# Fitting an antibody to an Echinicola acetyltransferase

The surface this antibody covers is a patch of helices and neighboring loops on a GNAT family acetyltransferase from Echinicola, where charged side chains lie beside hydrophobic ones. The binder is an Fv, made of VH and VL domains. Every structure and effect described here is a computer prediction, not a measurement.

Target: MTDQVTIRCGAESMDVHAVHQYLSEVSYWARDIDFKKVQDSIEHSFCAGAFIGNEQVGFVRAVTDYTTFAWVSDVYILEEFSGKGIGQQMLREFLGQEWFGDLRRVMLATKDAHSLYEKFDFMPLDKPEMFMQVLSDKFTLL

Starting binder: VH: QVQLVQSGAEVKKPGASVKVSCKAFGYTFTSSAIHWVRQAPGQGLEWVGWIKPYDGKTNYAQKFQGRVTMTRDTSISTAYMELSRLRSDDTAVYYCARFSYIGLEHRIWGQGTMVTVSS VL: DIQMTQSPSSVSASVGDRVTIACRASESINVEVNWYQQRPGKAPQLLIYAASKLLSGVPSRFSGSGSGTDFTLTINSLQPEDFATYYCQQDFSDRYTFGGGTKLEIK

Backbone model:
Amino acid sequence: MTDQVTIRCGAESMDVHAVHQYLSEVSYWARDIDFKKVQDSIEHSFCAGAFIGNEQVGFVRAVTDYTTFAWVSDVYILEEFSGKGIGQQMLREFLGQEWFGDLRRVMLATKDAHSLYEKFDFMPLDKPEMFMQVLSDKFTLL
Amino acid sequence: QVQLVQSGAEVKKPGASVKVSCKAFGYTFTSSAIHWVRQAPGQGLEWVGWIKPYDGKTNYAQKFQGRVTMTRDTSISTAYMELSRLRSDDTAVYYCARFSYIGLEHRIWGQGTMVTVSS
Amino acid sequence: DIQMTQSPSSVSASVGDRVTIACRASESINVEVNWYQQRPGKAPQLLIYAASKLLSGVPSRFSGSGSGTDFTLTINSLQPEDFATYYCQQDFSDRYTFGGGTKLEIK
């Protein structure tokens, strides 16, 4: 392939329709999510996307205050582009933002991509009992 | 404040082993992999491998498979590299380094440990 | 392991010159190249990551470019403190490799 992958950062650079299509139709964690929810989540997050030309082939976002904490979420690469190092390239630019280094904690949850995130210093929680949650019944997907 | 402090210089005979230590100060030792990089006199940098302190997983350069062992002791925030069956061309300065991927300005190197292999 | 071939091995230049250093990977590594500066007797220091991203505090006279297999480091208007050895290094693979180095000497 002659087309080069580029990484674009910022909510304004995201193809909200492409991201919604993947999250609602393909993802195991956000199946059937409403378009407005995706749009709002992008607007209130630091985002990055992987692009080939103008086609968005990957996405990541962080819910963050830029100073203490980030929750990394909605990470994907379209399946036809997986296994090509694009996710690693995208995460390197995404996590390479200088302000990430000032955060006390950067967290995520993953079902099956532990080896990818371990390249970027993520590790399993050493004291998982310190974390608590209220799980909502409003999302029927796991 | 944030630093890696390595053990002192070693002189060894061919066929022996050497174990270099690297003690971390001023940051959470388990938060990043510790890499080992060597540099023979007048030569370039050569990556030896890494160890992840939180679980002890390692990965070694192909050239060193079977001769290098990396370990750590989290209770004293110390990483170790042991190189066996030493040869004269193993003479080098051995560095440990923290290669963080979040907060790239926090990438730091130890002062280096000279290992000399001579008969 | 991915081989990194760096050229030239040395270059002599004067203060104010523009210098370009090349690095080629044995297979595509996207943009996963870092550039390090090493002064004599000192540990290396990171200058550039992801082929082209300058680390905070690095002077703007340094720049990097490239993708795939071919990468360059450019130093515009050399300063006396820039005379050092420069290394490219790939972190695309879990097994890192360095280029052979380029020694930049004062003419």
């Amino acid at each position: 392939m002659t087309d080069q992958v580029t990484i674009r950062c910022g909510a304004e650079s995201m193809d909200v329709h492409a991201v919604h299509q993947y999250l609602s139709e393909v993802s195991y964690w956000a199946r059937d999510i409403d378009f407005k929810k995706v749009q709002d989540s992008i607007e209130h997050s630091f985002c990055a996307g992987a692009f080939i030309g103008n086609e968005q082939v990957g996405f990541v976002r962080a819910v963050t205050d830029y100073t203490t904490f980030a929750w990394v979420s909605d990470v994907y690469i379209l399946e036809e582009f997986s296994g090509k190092g694009i996710g690693q390239q995208m995460l390197r630019e995404f996590l390479g933002q200088e302000w990430f280094g000032d955060l006390r904690r950067v967290m995520l949850a993953t079902k099956d991509a532990h080896s990818l995130y371990e390249k970027f210093d993520f590790m399993p929680l050493d004291k998982p009992e310190m974390f608590m949650q209220v799980l909502s019944d409003k999302f029927t997907l796991l | 404040q944030v630093q890696l402090v390595q053990s002192g210089a070693e002189v060894k005979k061919p066929g022996a082993s050497v174990k270099v230590s690297c003690k971390a100060f001023g940051y959470t030792f388990t938060s990043s992999a510790i890499h080992w990089v060597r540099q023979a006199p007048g030569q370039g940098l050569e990556w030896v491998g890494w160890i992840k302190p939180y679980d002890g997983k390692t990965n070694y350069a192909q050239k060193f498979q079977g001769r290098v062992t990396m370990t750590r002791d989290t209770s004293i925030s110390t990483a170790y590299m042991e190189l066996s069956r030493l040869r004269s061309d193993d003479t080098a300065v051995y560095y440990c380094a923290r290669f963080s991927y979040i907060g790239l300005e926090h990438r730091i190197w130890g002062q280096g440990t000279m290992v000399t292999v001579s008969s | 392991d991915i081989q990194m071939t760096q050229s030239p091995s040395s270059v002599s230049a004067s203060v104010g010159d523009r210098v370009t250093i090349a690095c080629r990977a044995s297979e595509s590594i996207n943009v996963e190249v870092n550039w390090y500066q090493q002064r004599p007797g000192k540990a290396p220091q990171l200058l550039i990551y992801a082929a082209s991203k300058l680390l905070s505090g690095v002077p703007s006279r340094f720049s990097g470019s490239g993708s795939g297999t071919d990468f360059t480091l450019t130093i515009n208007s050399l300063q006396p403190e820039d005379f050092a050895t420069y290394y490219c290094q790939q972190d695309f693979s879990d097994r890192y490799t360095f280029g052979g180095g380029t020694k930049l000497e004062i003419k």

Numbering runs sequentially along each chain. Binder residues are marked VH or VL, and unmarked residues belong to the target. Each mutant is built from and compared with the incumbent, the best design so far.

1. VH S32 grazes D121, VH Y101 rests against R92, K119, F120 and D121, and VL D91 forms a salt bridge with R92. Does the binder attach better after VH S32->Y, VH Y101->V and VL D91->L? No, it is predicted to attach less well. The new tyrosine lies against D121, but the valine packs only against F120, and leucine cannot pair with R92's charge. Either loss could outweigh the gain, and the starting design stays.

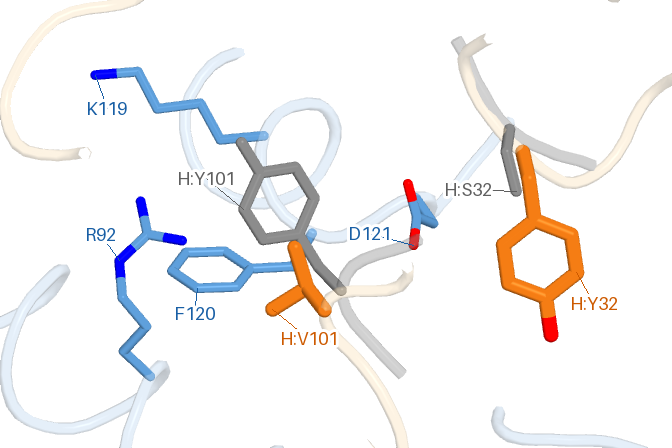
VH Y101->V and VH S32->Y near R92, K119, F120 and D121, with old side chains gray, new ones orange and target residues blue. Throughout, dashed lines are the polar contacts of just the one model drawn; the text goes by what most predictions agree on, which may be fewer bonds.

2. VL N30 hydrogen-bonds to the K84 backbone, and VL S56 to E98. Would a mutant with VL N30->Y and VL S56->K bind better or worse than the incumbent? Worse; predicted binding drops. The tyrosine keeps the backbone bond and leans on K84 and G85, while the lysine pairs with E98. Those local contacts do not explain the drop, though VH Y101, VH I102 and VL E32 lose contacts elsewhere.

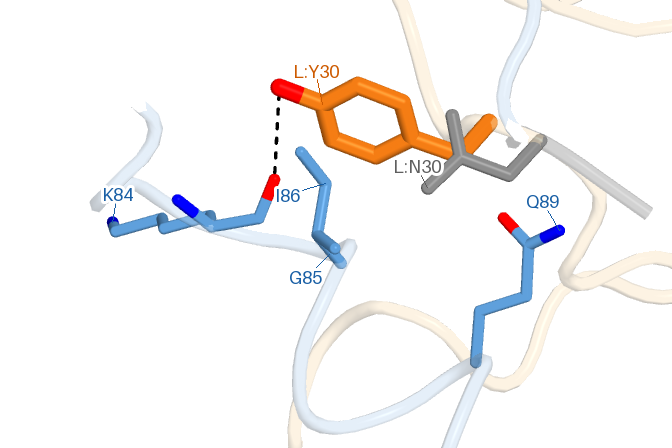
VL N30->Y beside K84, G85, I86 and Q89.

3. VH K52, in CDR-H2, makes a salt bridge with E118, while VL N30 holds the K84 backbone. Are VH K52->N and VL N30->M predicted to strengthen or weaken binding? To weaken it greatly. No reliable bound arrangement emerges, so there are no new contacts to inspect. Removing polar anchors from both chains is a plausible cause.

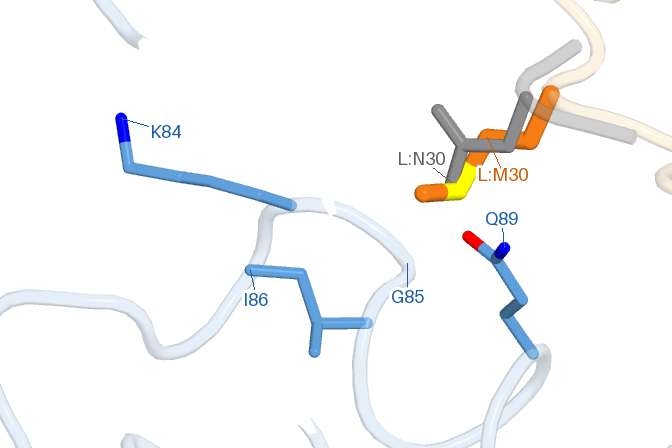
VL N30->M with K84, G85, I86 and Q89.

4. In CDR-H3, VH I102 nestles against L95, F100 and F122, next to VH Y101 on the F120 patch. Both bond to D121 through their backbones. If we introduce VH Y101->I and VH I102->L, does binding go down? Yes, it is predicted to drop. The leucine trades F122 for V106, the new isoleucine touches only F120, and both backbone bonds disappear. The pair may seat the loop less well.

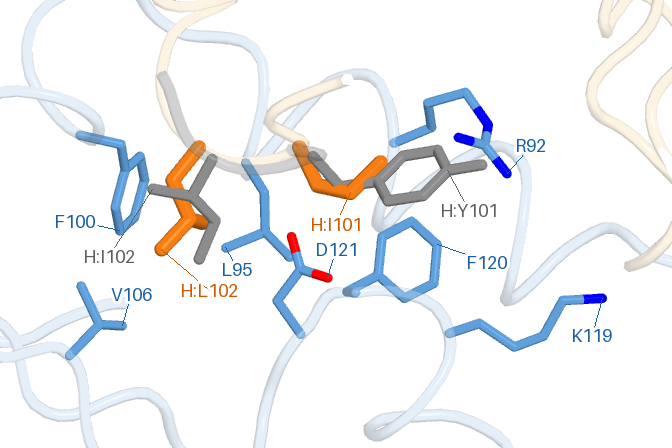
VH Y101->I and VH I102->L among L95, F100, V106, F120 and D121.

5. The same CDR-H3 residues cover L95, F100 and F120, and the backbone of VL F92 bonds to Q88. Is attachment better with VH Y101->H, VH I102->D and VL F92->W? No, it is predicted to be far poorer, and the binder cannot be placed with confidence. Putting a charged aspartate against hydrophobic side chains is probably costly, although the other edits may contribute.

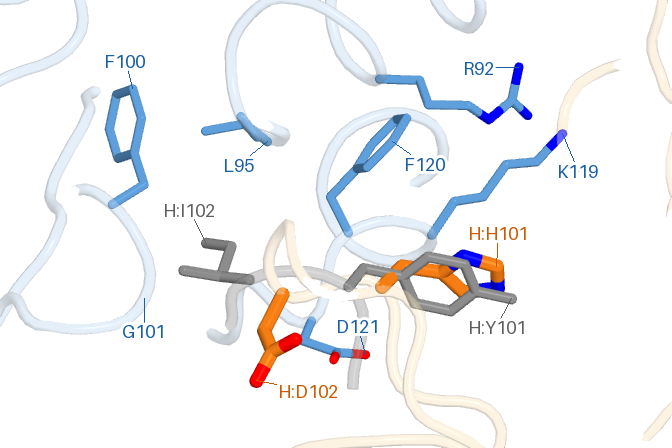
VH Y101->H and VH I102->D with R92, L95, F100 and F120.

6. VH F99 brushes D121. In CDR-L1, VL V31 touches Q89, and VL E32 bonds to the Q89 backbone and pairs with R92. Is binding better or worse with VH F99->K, VL V31->T and VL E32->D? Better; predicted binding improves, and all three edits enter the incumbent. Threonine adds a hydrogen bond to Q89, and the shorter aspartate bonds to Q88 while keeping the R92 salt bridge. The lysine only skims D121, but CDR-H3 gains contacts with L95 and G96. A closer polar match to the helix may help, though no edit is isolated.

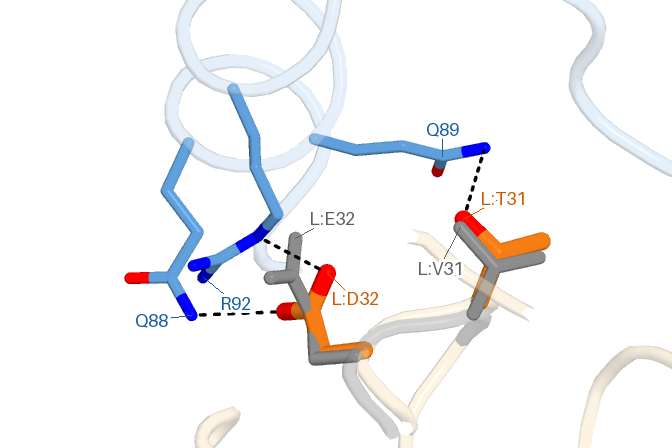
VL E32->D and VL V31->T beside Q88, Q89 and R92.

7. VH Y101 now rests on F120 with its backbone bonded to D121, and VL T31 bonds to Q89. Should we expect VH Y101->R and VL T31->V to strengthen or weaken binding? The prediction is a sharp weakening. Valine gives up the hydrogen bond. Arginine reaches the K119 backbone, but both it and VH K99 end up near the positive R92, suggesting repulsion.

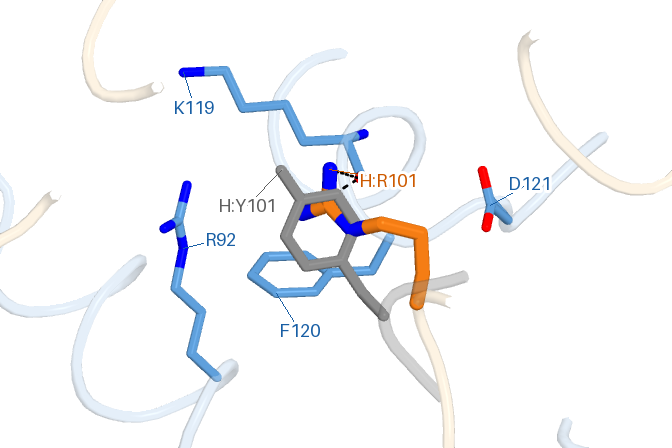
VH Y101->R near R92, K119, F120 and D121.

8. VH I102 sits against L95 and F100, while VL D32 engages Q88 and R92. Does binding fall with VH I102->R and VL D32->E? Yes, computed binding falls. The arginine bonds to the backbones of F100 and L103 and touches V106, and the glutamate keeps R92 but swaps Q88 for the Q89 backbone. These bonds apparently fail to repay the lost hydrophobic packing and CDR-H3's lost backbone bonds to L95 and D121.

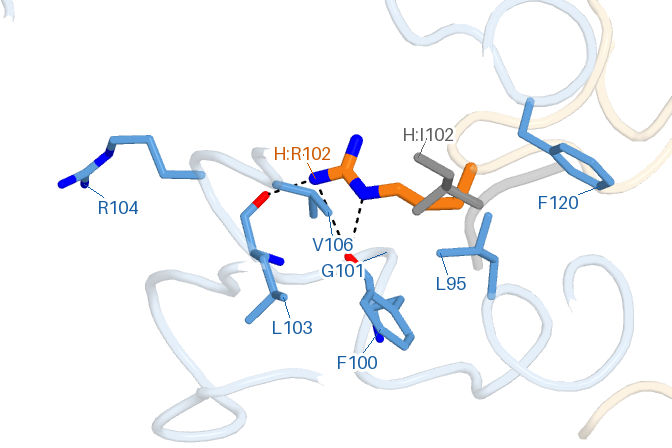
VH I102->R among L95, F100, L103 and V106.

9. In this incumbent, VH Y101 contacts F120 and D121, and VH I102 contacts L95 and F100. Does the binder attach better when VH Y101->I and VH I102->L are made in this setting? No, it is again predicted to attach less well. Leucine adds V106, while the new isoleucine shifts to G101. Backbone bonds to D121 and L95 vanish, so loop seating is once more a possible cause.

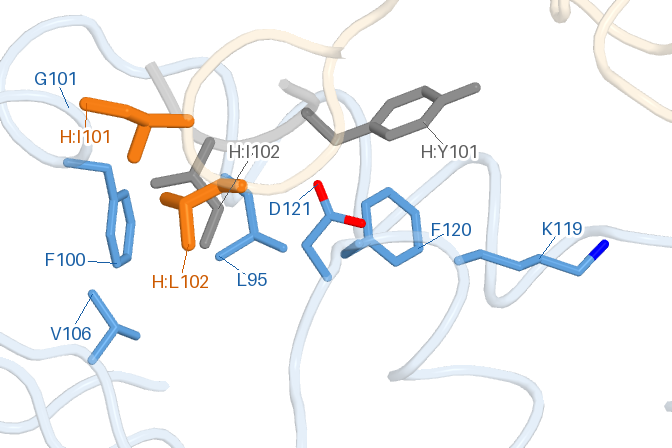
VH Y101->I and VH I102->L near L95, F100, G101, V106 and F120.

10. VH K52 bonds to the E118 backbone, VH I102 lies on L95 and F100, and VL A50 just reaches R92 and E93. Would VH K52->G, VH I102->T and VL A50->V make a better or worse binder? Far worse, by prediction, with no dependable model of the complex. Glycine removes the lysine's reach, and threonine brings a hydroxyl to a greasy patch. Either could hurt, as could the bulkier valine.

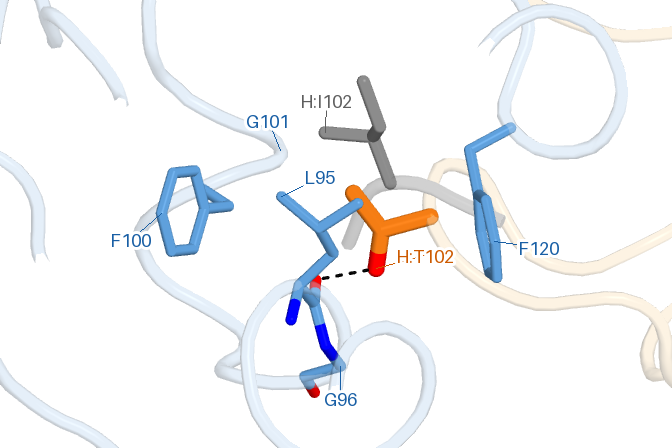
VH I102->T with L95, G96, F100 and F120.

11. VH H106 has no lasting target contact, and VL F92, in CDR-L3, bonds to Q88 through its backbone. Are VH H106->L and VL F92->Y predicted to strengthen or weaken binding? To strengthen it, and both carry forward. The tyrosine packs against G85 and adds a backbone bond to K119. VH K99 gains a salt bridge with D121, VH Y101 moves from F120 to G101, and VH I102 takes over the backbone bond to D121. The leucine may reshape CDR-H3 indirectly, but the edits' effects cannot be separated.

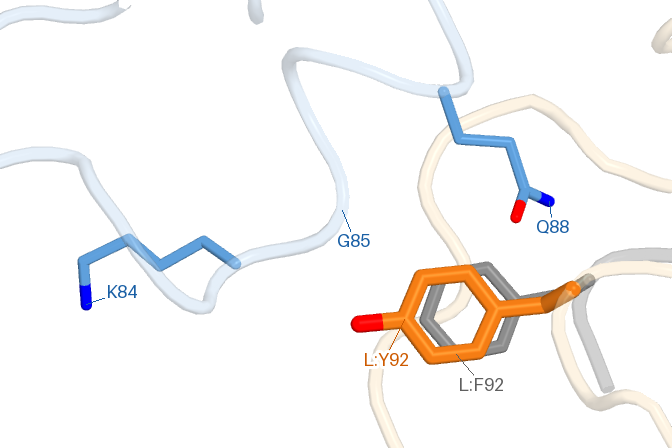
VL F92->Y beside K84, G85 and Q88.

12. VH D55 makes no consistent contact, VH I102 meets F100 and D121, and VL Y92 meets G85, Q88 and K119. If we introduce VH D55->Y, VH I102->L and VL Y92->F, does binding go down? No, predicted binding goes up, making this the incumbent. VH Y55 lies across M123 and P124 and bonds to the P124 backbone, while neighboring VH Y54 gains packing against D126. The leucine and phenylalanine preserve their predecessors' contacts, with the latter adding K84. The wider CDR-H2 footprint is a plausible explanation, though untested alone.

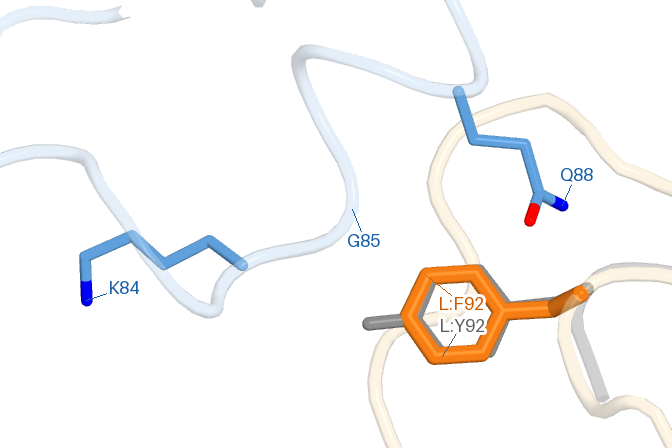
VL Y92->F beside K84, G85 and Q88.

13. VH Y54 touches M123 and hydrogen-bonds to D126, VH L102 meets F100 and D121, and VH G103 skims K119, F120 and D121. Does attachment improve after VH Y54->F, VH L102->I and VH G103->E? No, it is predicted to be much weaker, and no trustworthy complex emerges. Isoleucine serves in earlier incumbents, so suspicion falls more on the missing tyrosine hydroxyl or on glutamate crowding a space that suits glycine.

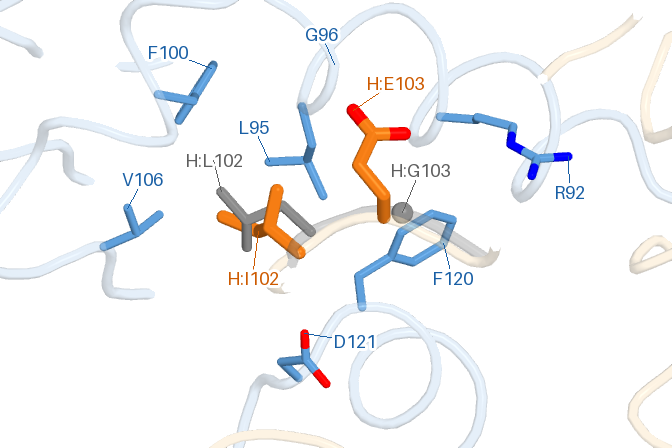
VH L102->I and VH G103->E with R92, L95, F100, F120 and D121.

14. VH Y54 and VH Y55 cover M123 and bond to D126 and P124 respectively, while VL D91 pairs with R92. Is a mutant with VH Y54->R, VH Y55->F and VL D91->H better or worse than the incumbent? Worse; modelled binding drops. Arginine forms a salt bridge with D126, but phenylalanine lets go of P124. R92 loses its salt bridges to VL D91 and VH E105, along with contacts to VH L104 and VL N34, and new bonds from VL T31 seem not to compensate.

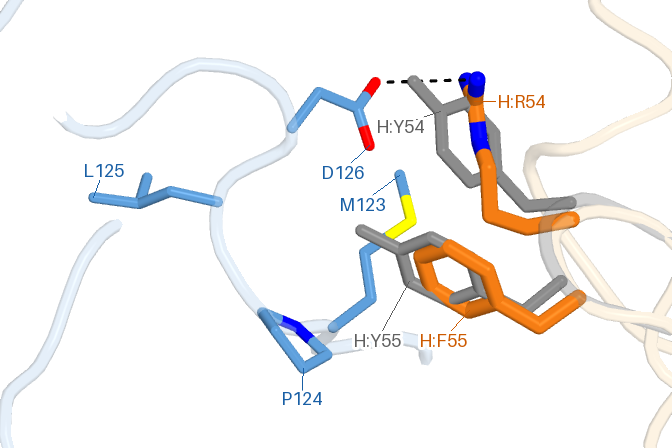
VH Y54->R and VH Y55->F along M123, P124, L125 and D126.

The best design is mutant 12, predicted to bind far better than the start. It carries VH D55->Y, VH F99->K, VH I102->L, VH H106->L, VL V31->T and VL E32->D.

Final binder: VH: QVQLVQSGAEVKKPGASVKVSCKAFGYTFTSSAIHWVRQAPGQGLEWVGWIKPYYGKTNYAQKFQGRVTMTRDTSISTAYMELSRLRSDDTAVYYCARKSYLGLELRIWGQGTMVTVSS VL: DIQMTQSPSSVSASVGDRVTIACRASESINTDVNWYQQRPGKAPQLLIYAASKLLSGVPSRFSGSGSGTDFTLTINSLQPEDFATYYCQQDFSDRYTFGGGTKLEIK

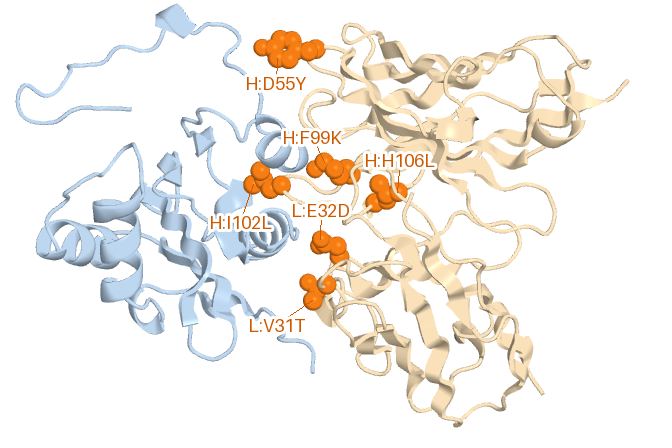
The final complex, with the target pale blue, the binder pale orange and side chains that differ from the start as orange spheres.

What does this target want? The predictions favor acidic and polar partners around R92: VL D32, VL D91 and VH E105 supply salt bridges, and VL N34 a hydrogen bond. They favor lysines opposite the target's acids, with VH K52 and VH K57 at E118, VH K99 at D121 and VL K53 at E93.

For packing, they favor leucine or isoleucine at VH 102 against F100, VH L104 against R92 and F120, and an aromatic ring at VL 92 near G85. Tyrosines at VH 54 and VH 55 offer the M123 to D126 loop both rings and hydroxyls.

The predictions argue against polar or charged side chains at VH 102, extra positive charge near R92, and replacing VH Y101, VH K52, VL N30 or VL D91. Every mutant combines edits, so each of these preferences remains an inference.